Side-chain swaps in a minibinder against a bacterial VOC domain-containing protein

The target was a bacterial VOC domain-containing protein, or possibly one domain of it: MKITSIDHVQLAMPSGRELDAEFFYSEVLGMSVVPKPEALQRRGGRWFKSGTAQIHLGVDSGFTAVKKAHPGIVVEGFDELVERLKSFNINFVLDDEIPQLRRMYVEDPFGNRIEIIDQRSLSDLPY

The starting minibinder was: MEKIDFQKIPFFYRVMYVLKKALGTPVPNVEFYKEDGELYARLKGKTVRFKVEGLEVEILEIKDD

In silico complex, binder last:
């Protein structure tokens, strides 16, 4: 028996803000909107994909963002994404607590924390 | 016009989405202004007057600078 991958990460969002999600995850982060199965469409929310990475935003009427529980996603072109975030006036925090690992934290429109990791810095780790 | 911080724009992400749709292109480097109770966005040589009511964003006017 072997776990092979993470299929997706589910995040919560408030009702009625699907277009806000689409701007952040698609326009800013470059993910594609993917259709939800018909049986789930009435629940609201949006699904996003980039390569094998999937993030699913599901509507939760009692939504409150949780800062400690967040996804970490790996990006190619980290500096380009930093410049995109600046150009869209989206705040982010660079983190240097782990030497050689380059990463930042950003919040989506709903306050969900997203950890973004520079793919190139993963090969620069000691060992 | 008084320049305003993007953090004071109500429903910022919805405003950005509507601006992108109205202009047909990504909308980086937008600046926001207020004058006489009206909201303005300046980008790509244009000035856009808009209003926000709840989740509704309405483009009122688009002018070339």
């Amino acid at each position: 028996m072997k776990i092979t991958s993470i299929d997706h990460v589910q995040l919560a969002m408030p009702s009625g803000r699907e277009l806000d999600a689409e701007f952040f995850y698609s326009e800013v982060l470059g993910m594609s909107v993917v259709p939800k199965p018909e049986a789930l469409q009435r629940r609201g929310g949006r699904w996003f994909k980039s390569g094998t990475a999937q993030i699913h935003l599901g509507v939760d009427s009692g939504f409150t963002a949780v800062k400690k529980a967040h996804p970490g996603i790996v990006v190619e072109g980290f500096d380009e994404l930093v410049e995109r975030l600046k150009s869209f006036n989206i705040n982010f925090v660079l983190d240097d607590e782990i030497p050689q690992l380059r990463r930042m934290y950003v919040e989506d429109p709903f306050g969900n924390r997203i950890e973004i990791i520079d793919q190139r810095s993963l090969s620069d780790l000691p060992y | 016009m008084e320049k305003i911080d993007f953090q004071k724009i109500p429903f910022f992400y919805r405003v950005m989405y509507v601006l992108k749709k109205a202009l047909g292109t990504p909308v980086p480097n937008v600046e926001f202004y207020k004058e006489d109770g009206e909201l303005y966005a300046r980008l790509k040589g244009k000035t856009v007057r808009f209003k926000v009511e709840g989740l509704e964003v309405e483009i009122l006017e688009i002018k070339d600078d």

All structures and binding effects described here were inferred by computation rather than observed in an experiment.

With D5S+G24N, the binder was predicted to hold the target more firmly than the starting design did. Both positions lay in loops and made no lasting contact with the target before or after. Elsewhere, binder R14 lost a backbone hydrogen bond to target D20, and binder P28 eased away from target S87. These changes did not explain the gain, and neither swap could be credited alone. This mutant became the parent, the best design so far and the base for further swaps.

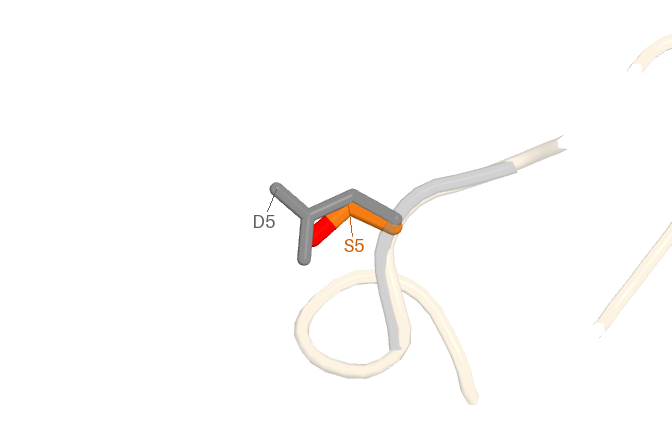
D5S, with no target residue near enough to draw; close-ups show the old side chain in gray, the new one in orange and target residues in blue. These views use one predicted model apiece and draw its polar contacts as dashes; the description keeps to bonds found in a majority of the models.

For R14L, predicted binding was far lower than the parent's. From the binder's first helix, the arginine had formed a salt bridge with target D20, hydrogen-bonded to the backbone of target G16 and rested against target L19 and D20. Leucine offered neither a charge nor a side-chain hydrogen bond donor, which probably explained why the mutant could not be placed reliably on the target. R14 was kept.

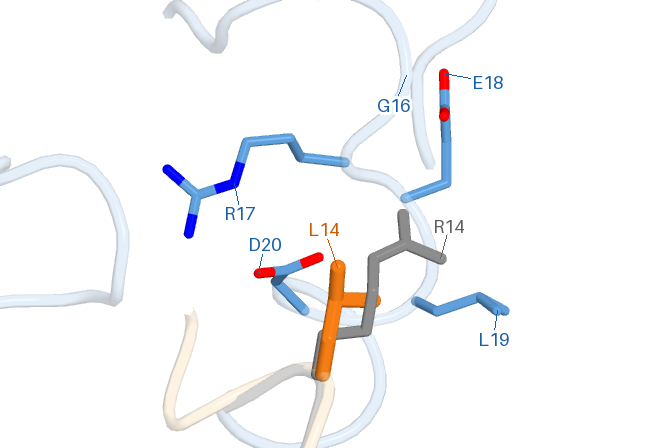
R14L laid onto the parent's pose, with target G16, R17, E18, L19 and D20.

E35D likely made a tighter binder than the parent, according to the prediction. The swap shortened an acidic side chain in the binder's first strand by one carbon, and neither form touched the target steadily. Binder L55 lost a contact with target R17, which hardly accounted for an improvement. D35 was carried forward in the new parent.

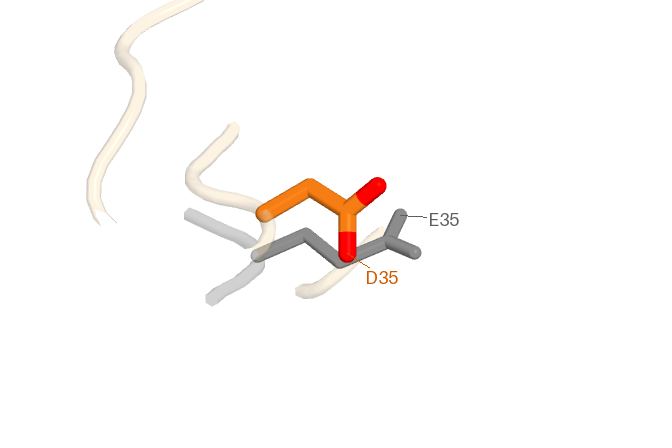
E35D, with no target residue close enough to be shown.

Against the target, the E31K mutant performed far worse than the parent in the model. E31 also lay in the first strand without a steady target contact, yet reversing its charge left no dependable bound pose. The contacts gave no reason, although an effect on the binder's fold or overall charge was conceivable. The swap was dropped.

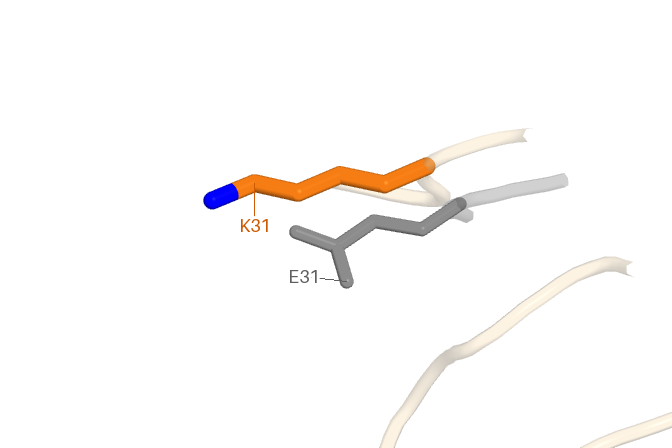
E31K, with no target residue within drawing range.

With Y13F+V27I, the binder was expected to bind far less avidly. Y13, in the first helix, had nestled among target D20, F24, I90 and P109, while the loop residue V27 had leaned on target F23. The mutant's position on the target was uncertain. Losing the tyrosine hydroxyl or crowding target F23 with an extra methyl group could have been responsible, but the two effects could not be separated. Neither swap was kept.

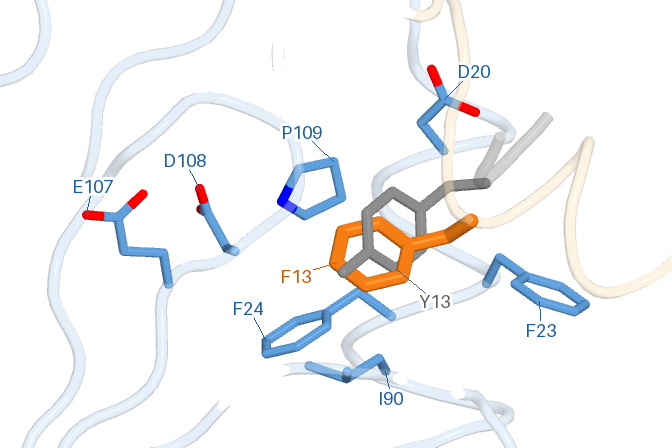
Y13F among target residues including D20, F23, F24, I90 and P109.

With Y17F, the modelled binder held the target far less firmly. Y17 had reached from the first helix to target L19, E22 and F23, and with phenylalanine no convincing complex emerged. Only the hydroxyl had been removed, so a polar ring tip may have suited the surroundings of the acidic target E22, although no hydrogen bond was identified there. The parent stood.

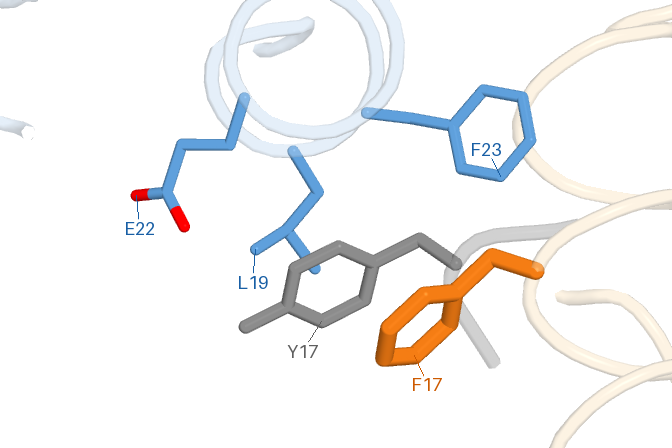
Y17F beside target L19, E22 and F23.

For R14L, now made in the parent carrying D35, computed binding was again far lower. The swap removed the same salt bridge to target D20 and hydrogen bond to target G16, and again no reliable pose was found. A hydrophobic side chain might have suited nearby target L19, but it apparently could not make up for the polar contacts. Arginine stayed.

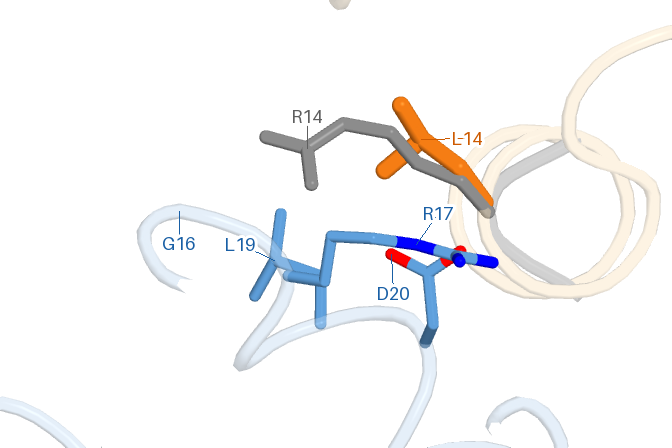
R14L overlaid on the parent's pose, with target G16, R17, L19 and D20.

F6H likely made the binder tighter than the parent, as modelled. In this loop position, phenylalanine had simply rested on target N89. Histidine kept that contact and added a hydrogen bond to the backbone of target F88, while binder L55 regained its contact with target R17. A flat ring containing nitrogen can both pack and hydrogen-bond, which plausibly suited the accessible backbone here. H6 entered the parent.

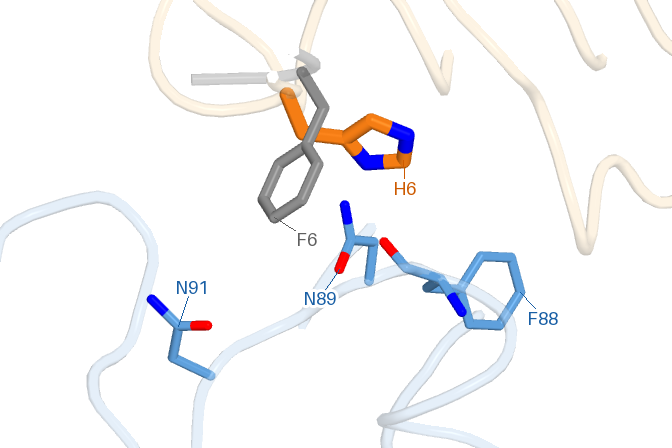
F6H next to target F88, N89 and N91.

The R14Q mutant was predicted to perform far worse against the target than the parent. Glutamine can donate hydrogen bonds, but it is shorter than arginine and neutral, so the salt bridge to target D20 was no longer possible. As with leucine, no trustworthy pose resulted. Together, the two replacements suggested that the site by target G16 and D20 needed arginine's charge, its reach or both. The parent was unchanged.

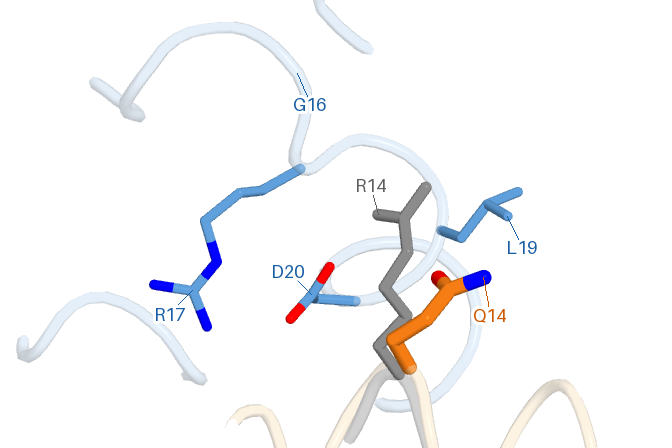
R14Q laid onto the parent's pose, near target G16, R17, L19 and D20.

With P28L, the model suggested that the binder might well bind less avidly. This loop proline had only grazed target S87 and F88, whereas leucine settled against both, so more contact did not mean a better design. Proline restricts the backbone, and its loss may have cost more in loop order than the packing returned. P28 was retained.

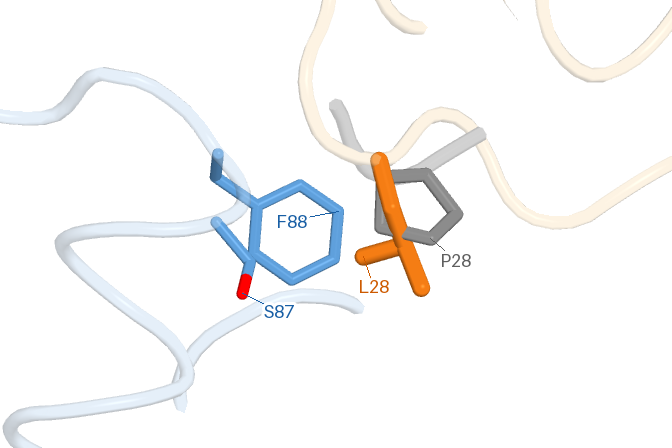
P28L alongside target S87 and F88.

With S5D+H6F, the binder was computed to hold the target far less firmly. Both swaps restored starting loop residues. Position 5 still made no steady contact, while F6 stayed against target N89 but lost the hydrogen bond to target F88. Binder L55 also left target R17. The result agreed with the earlier preference for histidine, though the returning aspartate could have contributed too. S5 and H6 remained.

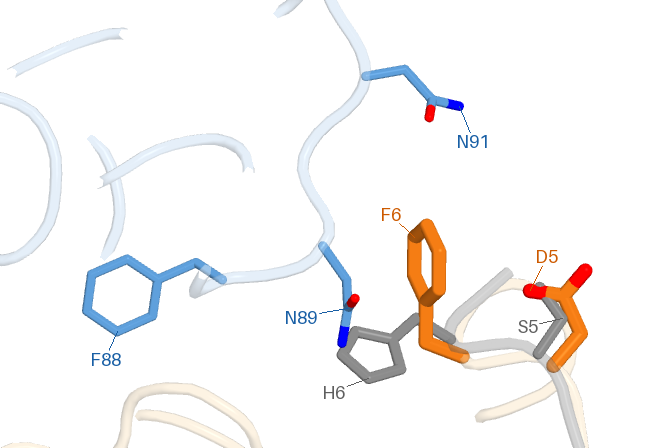
S5D+H6F, shown with target F88, N89 and N91.

For F11M, predicted binding was about steady. Both phenylalanine and methionine lay against target R17 from the loop just before the binder's first helix. A flexible nonpolar chain seemed to serve this contact about as well as an aromatic ring. With no clear gain, the parent kept F11.

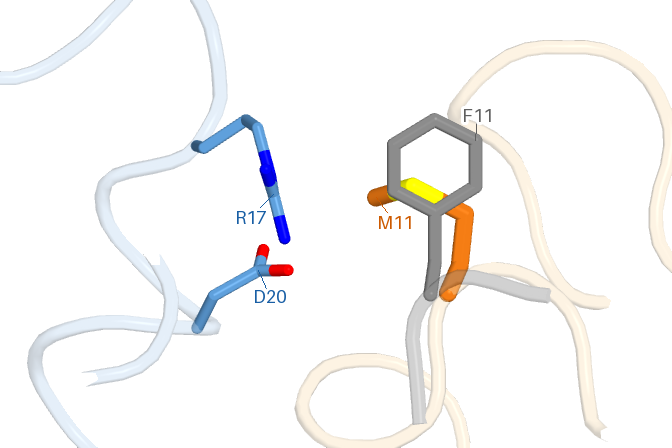
F11M near target R17 and D20.

L55W likely made a looser binder than the parent, by the prediction. The loop leucine had touched both target G16 and R17, and tryptophan touched only G16. Its large, rigid ring may have fitted this target loop less well. The lost contact alone was a doubtful explanation, since it had also disappeared with the favorable E35D. Leucine was kept.

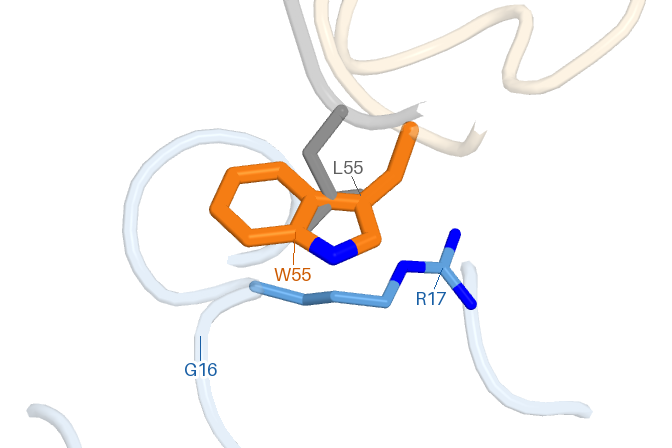
L55W beside target G16 and R17.

Against the target, the P26L mutant's computed performance was far worse than the parent's. P26 had only brushed target E27 from a binder loop, yet the mutant had no well-defined bound position. So slight a contact could hardly explain the loss. As at position 28, proline may have mattered by shaping the loop, which here carried binder V27 toward target F23. The swap was discarded.

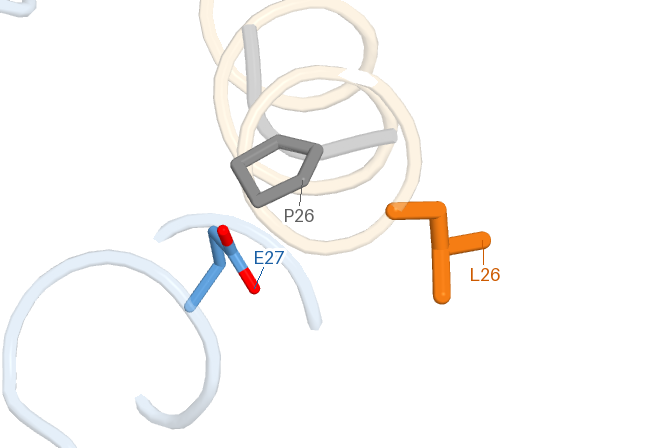
P26L superimposed on the parent's pose, with target E27.

With N29L, the binder was expected to bind the target far less avidly. This loop residue kept its backbone-to-backbone hydrogen bond with target S87, and leucine added packing on the same residue. Elsewhere, binder H6 gained a hydrogen bond to target N89 and binder L55 lost touch with target R17. These contacts did not account for so large a fall, but asparagine may have supported a loop shape that leucine favored less. N29 stayed.

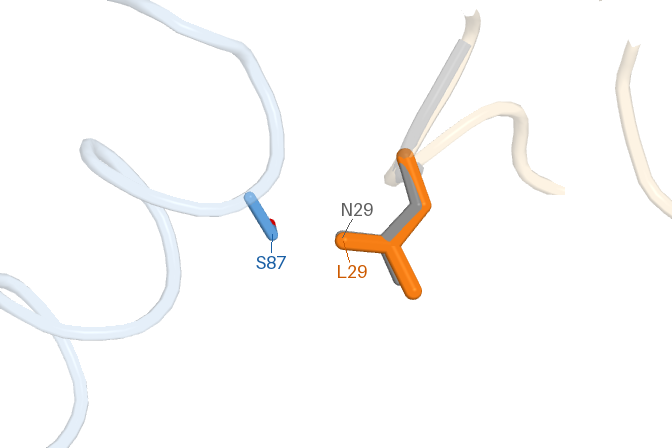
N29L next to target S87.

With Y17L, the binder's predicted hold on the target was far less firm. Leucine replaced the ring that had spanned target L19, E22 and F23, and the mutant could not be positioned with confidence. Since phenylalanine had also fared badly, neither hydrophobicity nor an aromatic ring alone seemed sufficient at this helix position. The parent kept its tyrosine.

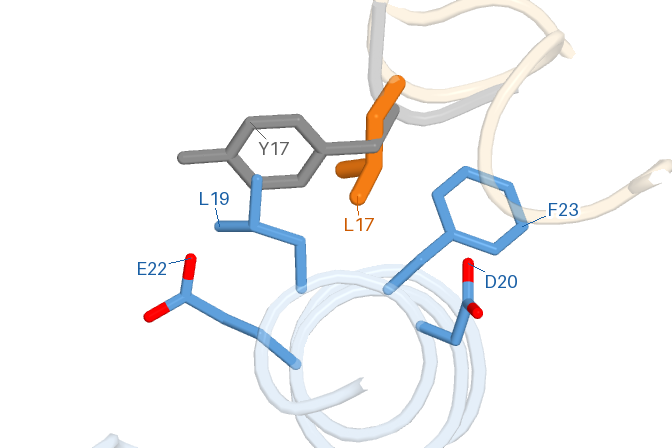
Y17L with target L19, D20, E22 and F23.

For F12Y, modelled binding was higher. In the first helix, phenylalanine had made only glancing contact with target F88 and I90. Tyrosine formed a hydrogen bond to the backbone of target F88, so the added hydroxyl probably gave a loosely engaged ring a specific point of attachment. As with F6H, a ring with a polar group had found a partner in the target's backbone. This mutant became the parent.

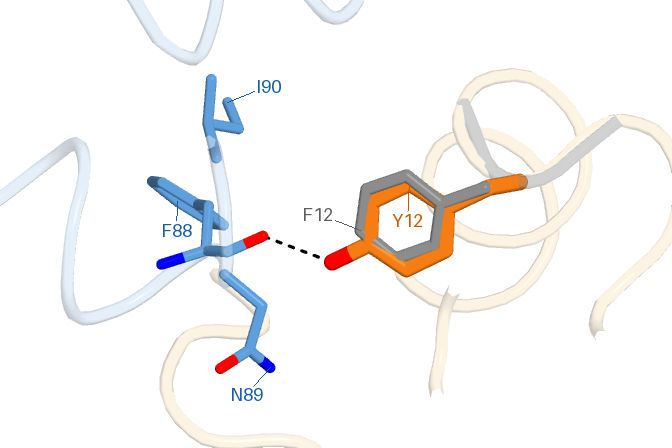
F12Y beside target F88, N89 and I90.

V30H+L55R likely made the binder far looser than the parent, as computed. Of these two loop residues, V30 had scarcely reached target N89 and L55 had rested on target G16. Both swaps put larger, polar side chains in place of hydrophobic ones, and no credible pose remained. The new arginine might have been repelled by target R17, or the histidine might have disturbed its loop, but neither could be blamed alone. Both were dropped.

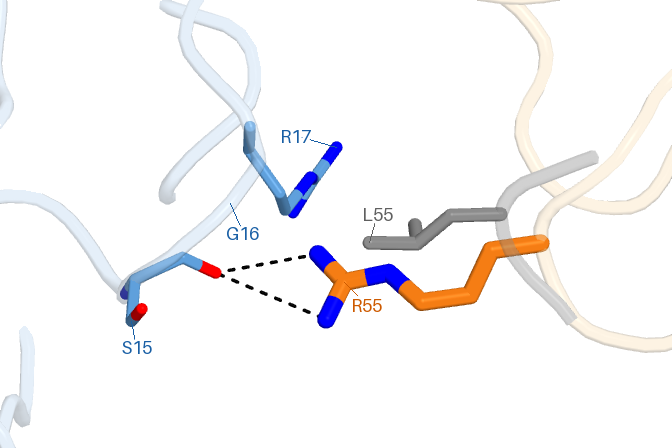
L55R near target S15, G16 and R17.

The best design overall carried D5S+F6H+F12Y+G24N+E35D and was predicted to bind far better than the starting design: MEKISHQKIPFYYRVMYVLKKALNTPVPNVEFYKDDGELYARLKGKTVRFKVEGLEVEILEIKDD

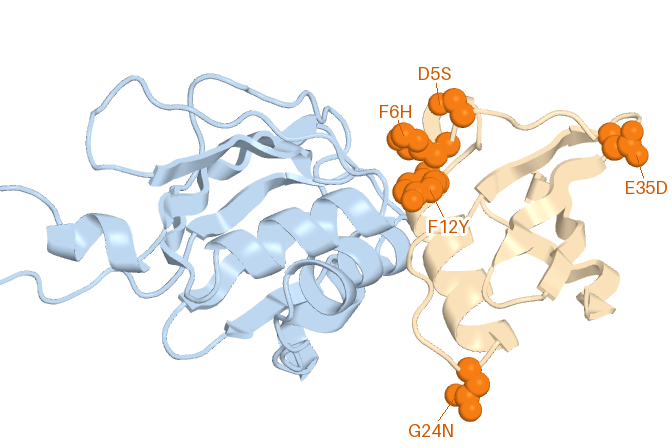
The whole final complex, with the target in pale blue, the binder in pale orange and the side chains that differ from the start as orange spheres.

The predictions favored a binder whose first helix carried the interface. Position 14 needed arginine, which paired with target D20 and hydrogen-bonded to target G16, and position 17 needed tyrosine against target L19, E22 and F23. Binder Y13 lay among target D20, F24, I90 and P109, binder M16 covered target F23 and F88, and binder K20 formed a salt bridge with target E27, although none of these three was swapped alone.

Around that core, the predictions favored rings able to hydrogen-bond to the target's backbone. In the final complex, binder Y12 bonded to target F88, and binder H6 now bonded to target N89. Binder position 11 accepted phenylalanine or methionine against target R17, position 55 preferred leucine to tryptophan by target G16, and position 29 preferred asparagine to leucine by target S87. The changes to avoid were neutralizing binder R14, removing the hydroxyl of binder Y17, reversing the charge of binder E31, and putting leucine in place of binder P26, P28 or N29, even where it added contact.